# Substitutions in an antibody Fv against a Sulfurospirillum protein

The target is a thiamine-binding protein domain-containing protein from Sulfurospirillum, possibly just one domain of it. The site runs along a helix, through a loop and onto a strand.

Target: MSVLMEFSMFPLEGEGSISADVARIVEMVHKSGYSYKLTPMSTVVETPTMSEALKLVEEAYALLEACGRVYACLKFDIRANREDGMHQKIESVQNKLDCLITI

Starting Fv: VH: EVQLQQSGTVLARPGTSVKMSCKASGYDFIDYTMHWVKQRPGQGLEWIGSIDPYRGTTNYKQKFKGKAKLTAVTSASTAYMEVNSLTNEDSAVYYCTRGFFEGDIAYWGQGTLVTVSA VL: DIQMTQTTSSLSASLGDRVTIGCRASQDIRKAANWYQQKPDGAVRLLIYYADRLRSGVPSRFSGSGSGTHFSLTISNLEQEDIGTYFCHQDFKTTDTFGSGTKLEIK

Folding the sequences together gives this model.
């Protein structure tokens, strides 16, 4: 099982620093040891199970728990018998194109 | 440019304390966790603990709980470590390092040499 | 309490050699392993992070591999400047641990 999750989460209210809060979420994902990639808009993480992906979301919210309002976007691509889905998706698109793409 | 400037060499007597500093520049100090690492002469690197200057929270390796104290002053972009009850085992070089973010990591200070002698 | 074990404490190799240094974690740390080089003058730099990512500015003759509990650092085409001690490191979750180090000498 491969759960490819793209998520972003940040406070909309509170007296803290948005950049520091987001930095702590990214640090948590980094220290999770899961395959991940940071993008300008979000963090992409691949986990073996949905439970593990949702655990990361729960841990991210715990870092923002003191904030009055939190906004989050979560997207999932879930596929049985997939490994390295983060790179397989890019490769599948590349194999259908007549040109090299920038990744 | 990210720089971590540590305080100078300390000569200390057994049973006393030492407080050393690590002044950060070139980035927003509260965005990153600061770590401290010990190295005795001829030995390997040993993680002491970390401090989150935004939340003020600390993590310590078990053997350093009660031995080392990590603090930070955000207005001065400076992290501090105090090592108490000094013994010969505390003679080492102590490094501050900036924690990882966005895949570009491992900014190390130049180290602070602490020598404990009777 | 995650231990990082480097069973080889020293290596001696010739210029141009391919050298592999191993490290074993006491539990599954997924890809949360890093490699550091300490030069003889004491300077420490990060070479490899997240098990297999090369840090910007580090020569491409360095590479890392592994996940879970087994990790390795490979230096291809060994150069004189590669003399030093190599440490594996884990930053899985809340605490960090370094391996004991592998000293590389060039004969």
């Amino acid at each position: 099982m491969s759960v490819l999750m793209e998520f972003s989460m940040f406070p909309l209210e509170g007296e803290g620093s948005i950049s520091a809060d987001v930095a702590r979420i990214v640090e948590m994902v980094h220290k999770s040891g899961y395959s991940y990639k940071l993008t300008p808009m979000s963090t992409v993480v691949e986990t073996p199970t949905m439970s593990e992906a949702l655990k990361l979301v729960e841990e991210a919210y715990a870092l923002l728990e003191a904030c009055g309002r939190v906004y989050a976007c979560l997207k999932f691509d879930i596929r049985a018998n997939r490994e390295d889905g983060m790179h397989q998706k890019i490769e599948s698109v590349q194999n259908k194109l007549d040109c090299l793409i920038t990744i | 440019e990210v720089q971590l400037q540590q305080s100078g060499t300390v000569l200390a007597r057994p049973g006393t304390s030492v407080k050393m500093s690590c002044k950060a520049s070139g980035y927003d100090f509260i965005d990153y966790t600061m770590h401290w690492v010990k190295q005795r002469p001829g030995q390997g690197l040993e993680w002491i603990g970390s401090i989150d200057p935004y939340r003020g929270t600390t993590n310590y390796k078990q053997k350093f709980k009660g031995k080392a104290k990590l603090t930070a002053v955000t207005s001065a972009s400076t992290a501090y470590m105090e090592v108490n009850s000094l013994t010969n085992e505390d003679s080492a070089v102590y490094y501050c390092t900036r924690g990882f973010f966005e895949g570009d990591i491992a900014y190390w200070g130049q180290g602070t040499l602490v020598t404990v002698s009777a | 309490d995650i231990q990082m074990t480097q069973t080889t404490s020293s290596l001696s190799a010739s210029l141009g050699d391919r050298v592999t240094i191993g490290c074993r974690a006491s539990q599954d740390i997924r890809k949360a392993a890093n490699w550091y080089q300490q030069k003889p003058d004491g300077a420490v730099r990060l070479l490899i992070y997240y098990a297999d990512r090369l840090r910007s500015g580090v020569p491409s003759r360095f590479s890392g591999s592994g996940s879970g509990t087994h990790f390795s650092l490979t230096i291809s085409n060994l150069e004189q400047e590669d003399i030093g001690t190599y440490f594996c490191h884990q930053d899985f979750k809340t605490t960090d641990t370094f391996g004991s180090g592998t000293k590389l000498e060039i004969k």

HC and LC mark the binder's heavy and light chains, each numbered sequentially; unprefixed residues belong to the target. All structures and outcomes here are computed, not measured. Each mutant is built on and compared with the best design so far, the incumbent.

## LC D96N

With LC D96N, the binder is predicted to grip the target far worse. This CDR-L3 aspartate forms a salt bridge with K31. Asparagine keeps the shape but removes the charge, which may be the problem, though the mutant has no reliable pose to inspect.

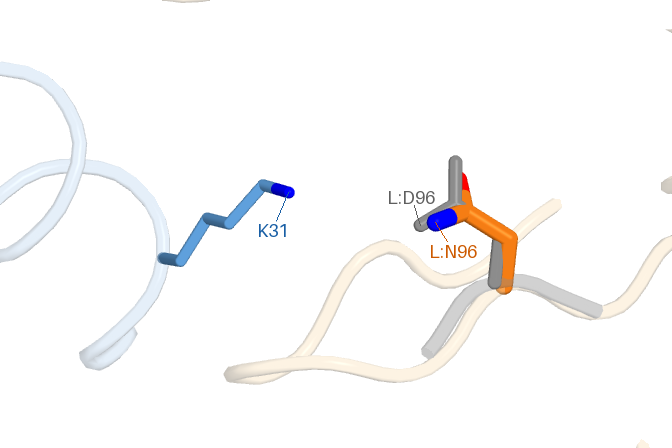
LC D96N beside target K31, with the old side chain gray, the new one orange and target residues blue. Dashes in these pictures mark polar contacts in a single prediction; only those that persist from model to model count as bonds in the text.

## HC I105E

The predicted affinity conferred by HC I105E far exceeds the incumbent's, so it is carried forward. Neither side chain at this CDR-H3 position touches the target consistently, and LC R30 loses its salt bridge with E52. The contacts don't explain the gain; an effect on loop conformation is one possibility.

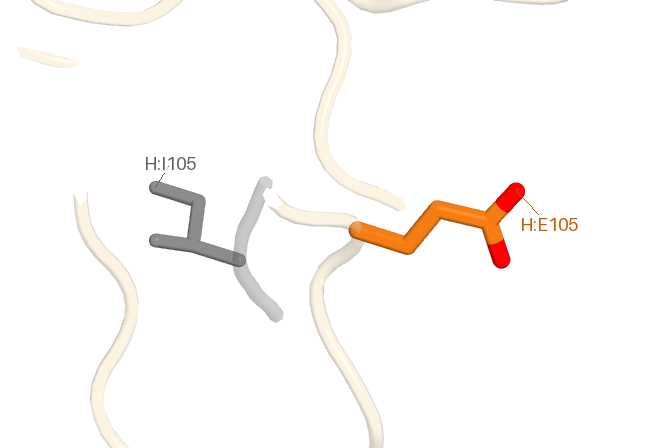
HC I105E, with the old binder overlaid on the new pose and no target residue close enough to draw.

## LC R30Y

LC R30Y is expected to weaken the complex. In CDR-L1, arginine lies against G33 and Y34 and hydrogen-bonds to Y34 and the S32 backbone. Tyrosine keeps the packing but gives up those bonds and the positive charge, and either loss could matter.

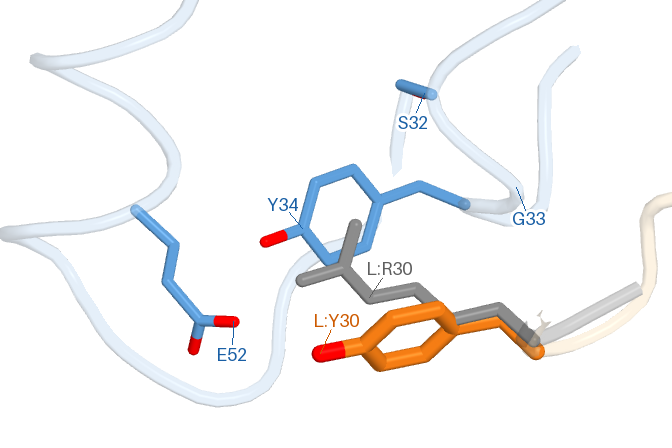
LC R30Y near target S32, G33, Y34 and E52.

## HC A106D

HC A106D brings a predicted gain in affinity and joins the incumbent. This CDR-H3 position makes no persistent target contact before or after, while HC E102 loses a salt bridge with K37. Again, any benefit seems indirect.

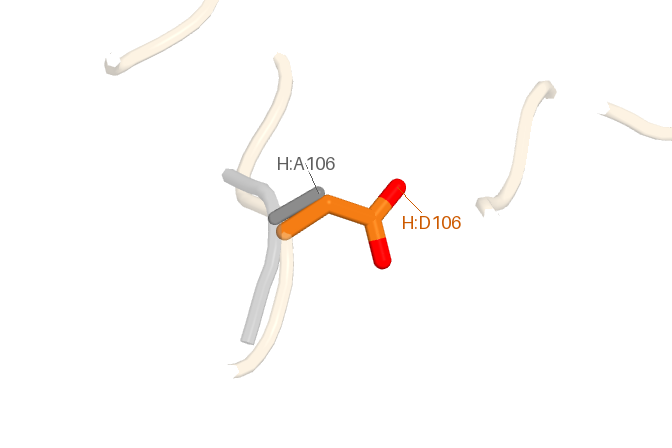
HC A106D, with no target residue close enough to draw.

## LC R30G

The modelled interaction made by LC R30G loses a great deal of strength. Glycine only grazes G33, surrendering arginine's packing and hydrogen bonds. LC K31 gains contact with S35, but LC R53 loses its hydrogen bond there. Since tyrosine costs less, covering G33 and Y34 probably has value in itself.

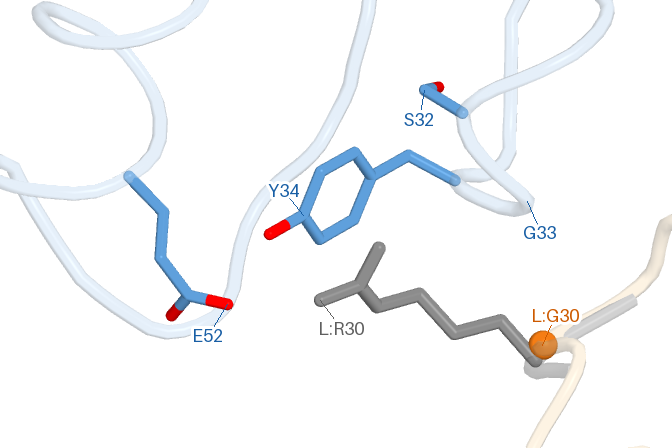
LC R30G near target S32, G33, Y34 and E52.

## LC R53Q

LC R53Q is predicted to roughly preserve affinity, so the incumbent stays. The CDR-L2 arginine hydrogen-bonds to S35 and the Y36 backbone, whereas glutamine merely brushes K37. HC E102 regains its salt bridge with K37, perhaps offsetting the loss.

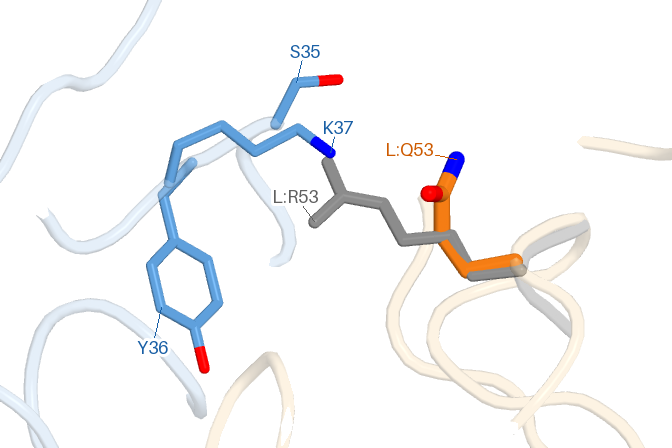
LC R53Q near target S35, Y36 and K37.

## LC D91E

With LC D91E, the binder is predicted to grip better, and this mutant becomes the incumbent. Both acids at this CDR-L3 position hydrogen-bond to H30, but glutamate also packs against it, while LC F92 loses contact with G33. The extra methylene may let the carboxylate reach the histidine more comfortably.

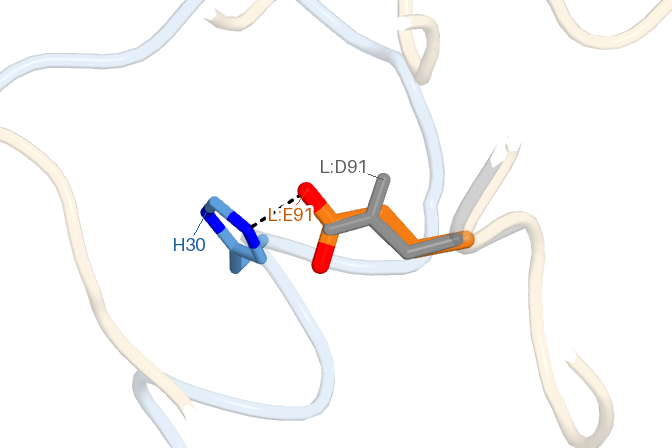
LC D91E beside target H30.

## LC E91G

The computed affinity with LC E91G about equals the incumbent's, and glutamate stays. The H30 contacts vanish, but the glycine backbone hydrogen-bonds to K31 and HC E102 pairs with K37 again. Gripping H30 from here is evidently optional. The earlier gain may partly reflect removing an awkward aspartate.

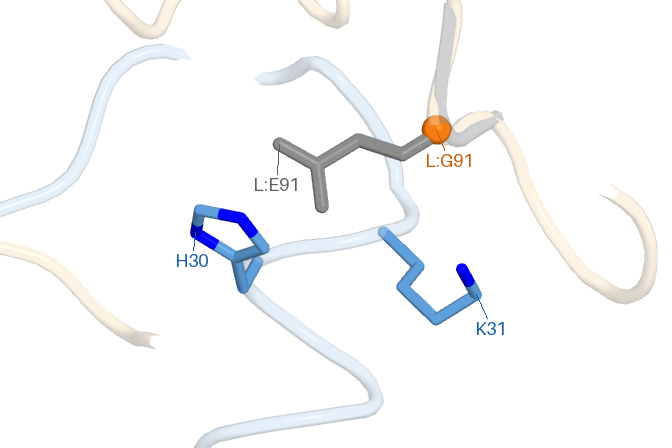
LC E91G near target H30 and K31.

## HC T33S/LC Y50M

HC T33S/LC Y50M is expected to strengthen the complex, and both substitutions are kept. In CDR-H1, serine retains threonine's hydrogen bond to E27. In CDR-L2, tyrosine hydrogen-bonds to the backbone of H30, G33 and Y34 and packs against those residues and Y36; methionine simply rests on S35 and Y36. A flexible nonpolar chain may suit this stretch, but neither substitution is tested alone, so neither gets the credit.

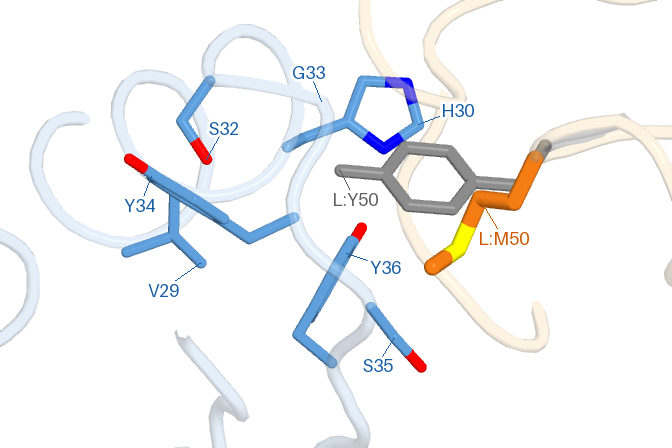
LC Y50M near target H30, G33, Y34, S35 and Y36.

## LC K31I

LC K31I gives essentially no change in predicted affinity and is not adopted. This CDR-L1 position bonds to G33 backbone to backbone, which isoleucine does too. Added packing on Y34 and S35, and by LC F92 on G33, brings no evident benefit.

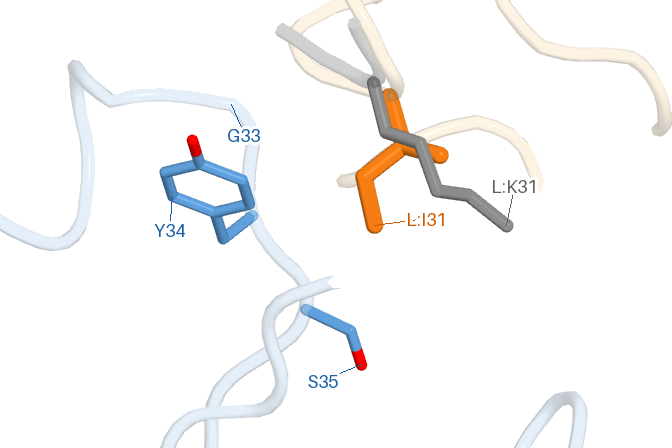
LC K31I near target G33, Y34 and S35.

## HC F101D

The modelled interaction made by HC F101D loses strength. The CDR-H3 phenylalanine covers A23, V26 and E27 on the helix, while aspartate finds no lasting contact. A short acid is probably a poor match for nonpolar surface beside a glutamate.

HC F100 picks up V26 and E27 but loses its backbone bond to H30. HC E102 also loses its backbone bond to Y36, and HC R55 its packing on R24, suggesting that the disturbance spreads.

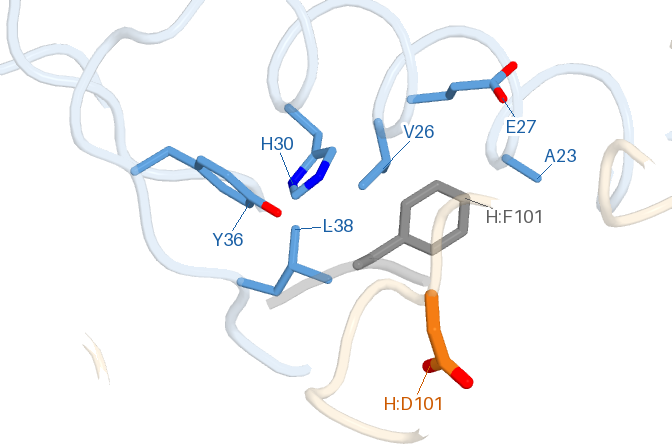
HC F101D near target A23, V26, E27 and H30.

## HC D28R/Y54F

HC D28R/Y54F is predicted to leave affinity about where it is, and neither substitution is kept. In CDR-H1, arginine turns a glancing contact with S19 into hydrogen bonds to S17 and S19. In CDR-H2, phenylalanine still packs against A20 and D21 but loses tyrosine's contact with R24 and its hydrogen bonds to D21 and the S17 backbone. The effects may cancel, or both may be small.

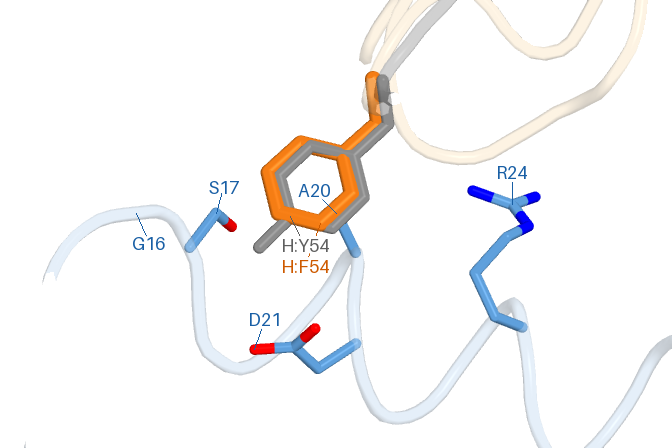
HC Y54F near target S17, A20, D21 and R24.

## LC A32D/R53L

With LC A32D/R53L, the predicted grip is worse. In CDR-L1, aspartate presses against G33, which alanine hardly reaches. Leucine drops arginine's contacts with S35, Y36 and K37. Elsewhere, LC F92 gains G33 and HC R55 loses L63.

Glutamine also gives up arginine's hydrogen bonds without a clear penalty, so their loss alone is an unlikely explanation. The cost could come from placing a charge against G33, from leucine in polar surroundings, or both.

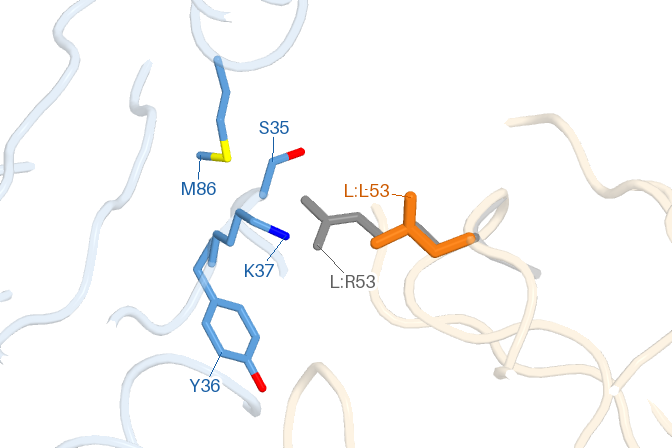
LC R53L near target S35, Y36, K37 and M86.

## LC R53E

The predicted affinity conferred by LC R53E roughly matches the incumbent's, so arginine remains. Glutamate trades the bonds to S35 and Y36 for a salt bridge with K37, which HC E102 now engages too. This position apparently accepts either charge, given a polar partner.

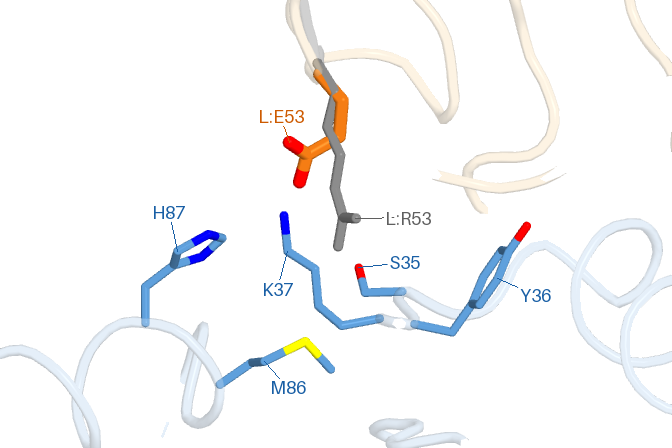
LC R53E near target S35, Y36 and K37.

## LC R30K

LC R30K is expected to leave the complex about as strong, and the incumbent stands. Lysine packs against G33 and Y34 without arginine's hydrogen bonds, just as tyrosine does, yet shows no clear penalty. That points to a long, flexible, positive side chain as the useful feature, perhaps because acidic E52 is nearby, even without a steady salt bridge.

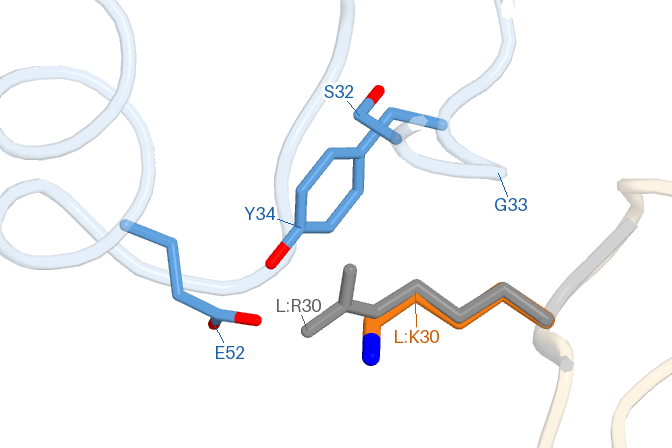
LC R30K near target S32, G33, Y34 and E52.

## The resulting design

The best design carries HC T33S/I105E/A106D and LC Y50M/D91E. It is predicted to bind far better than the start, with a confidently modelled interface.

Final Fv: VH: EVQLQQSGTVLARPGTSVKMSCKASGYDFIDYSMHWVKQRPGQGLEWIGSIDPYRGTTNYKQKFKGKAKLTAVTSASTAYMEVNSLTNEDSAVYYCTRGFFEGDEDYWGQGTLVTVSA VL: DIQMTQTTSSLSASLGDRVTIGCRASQDIRKAANWYQQKPDGAVRLLIYMADRLRSGVPSRFSGSGSGTHFSLTISNLEQEDIGTYFCHQEFKTTDTFGSGTKLEIK

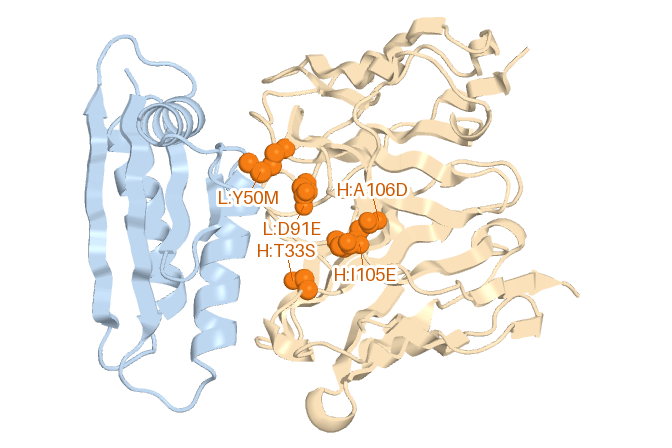
The final complex, with the target pale blue, the binder pale orange and side chains that differ from the start as orange spheres.

## What this target wants

On the helix, the predictions favor a large nonpolar group at HC 101 over A23 and V26, with a small hydroxyl side chain at HC 33 meeting E27. HC D31, D52, Y54 and R55 form a polar network around S19, D21 and R24, while HC F100 covers H30 and HC E102 reaches the strand, though none is tested individually.

Along the loop and strand, they favor arginine or lysine at LC 30 and accept arginine, glutamine or glutamate at LC 53. LC 31 seems to work mainly through its backbone, and glutamate or glycine looks preferable to aspartate at LC 91. Methionine at LC 50 is supported only together with HC S33. Acids at HC 105 and 106 are favored despite making no steady contact.

The predictions argue against glycine or tyrosine at LC 30, aspartate at HC 101 and the LC A32D/R53L pair. They also strongly disfavor LC D96N, at least in the starting design, although that aspartate's salt bridge with K31 is not among the final contacts.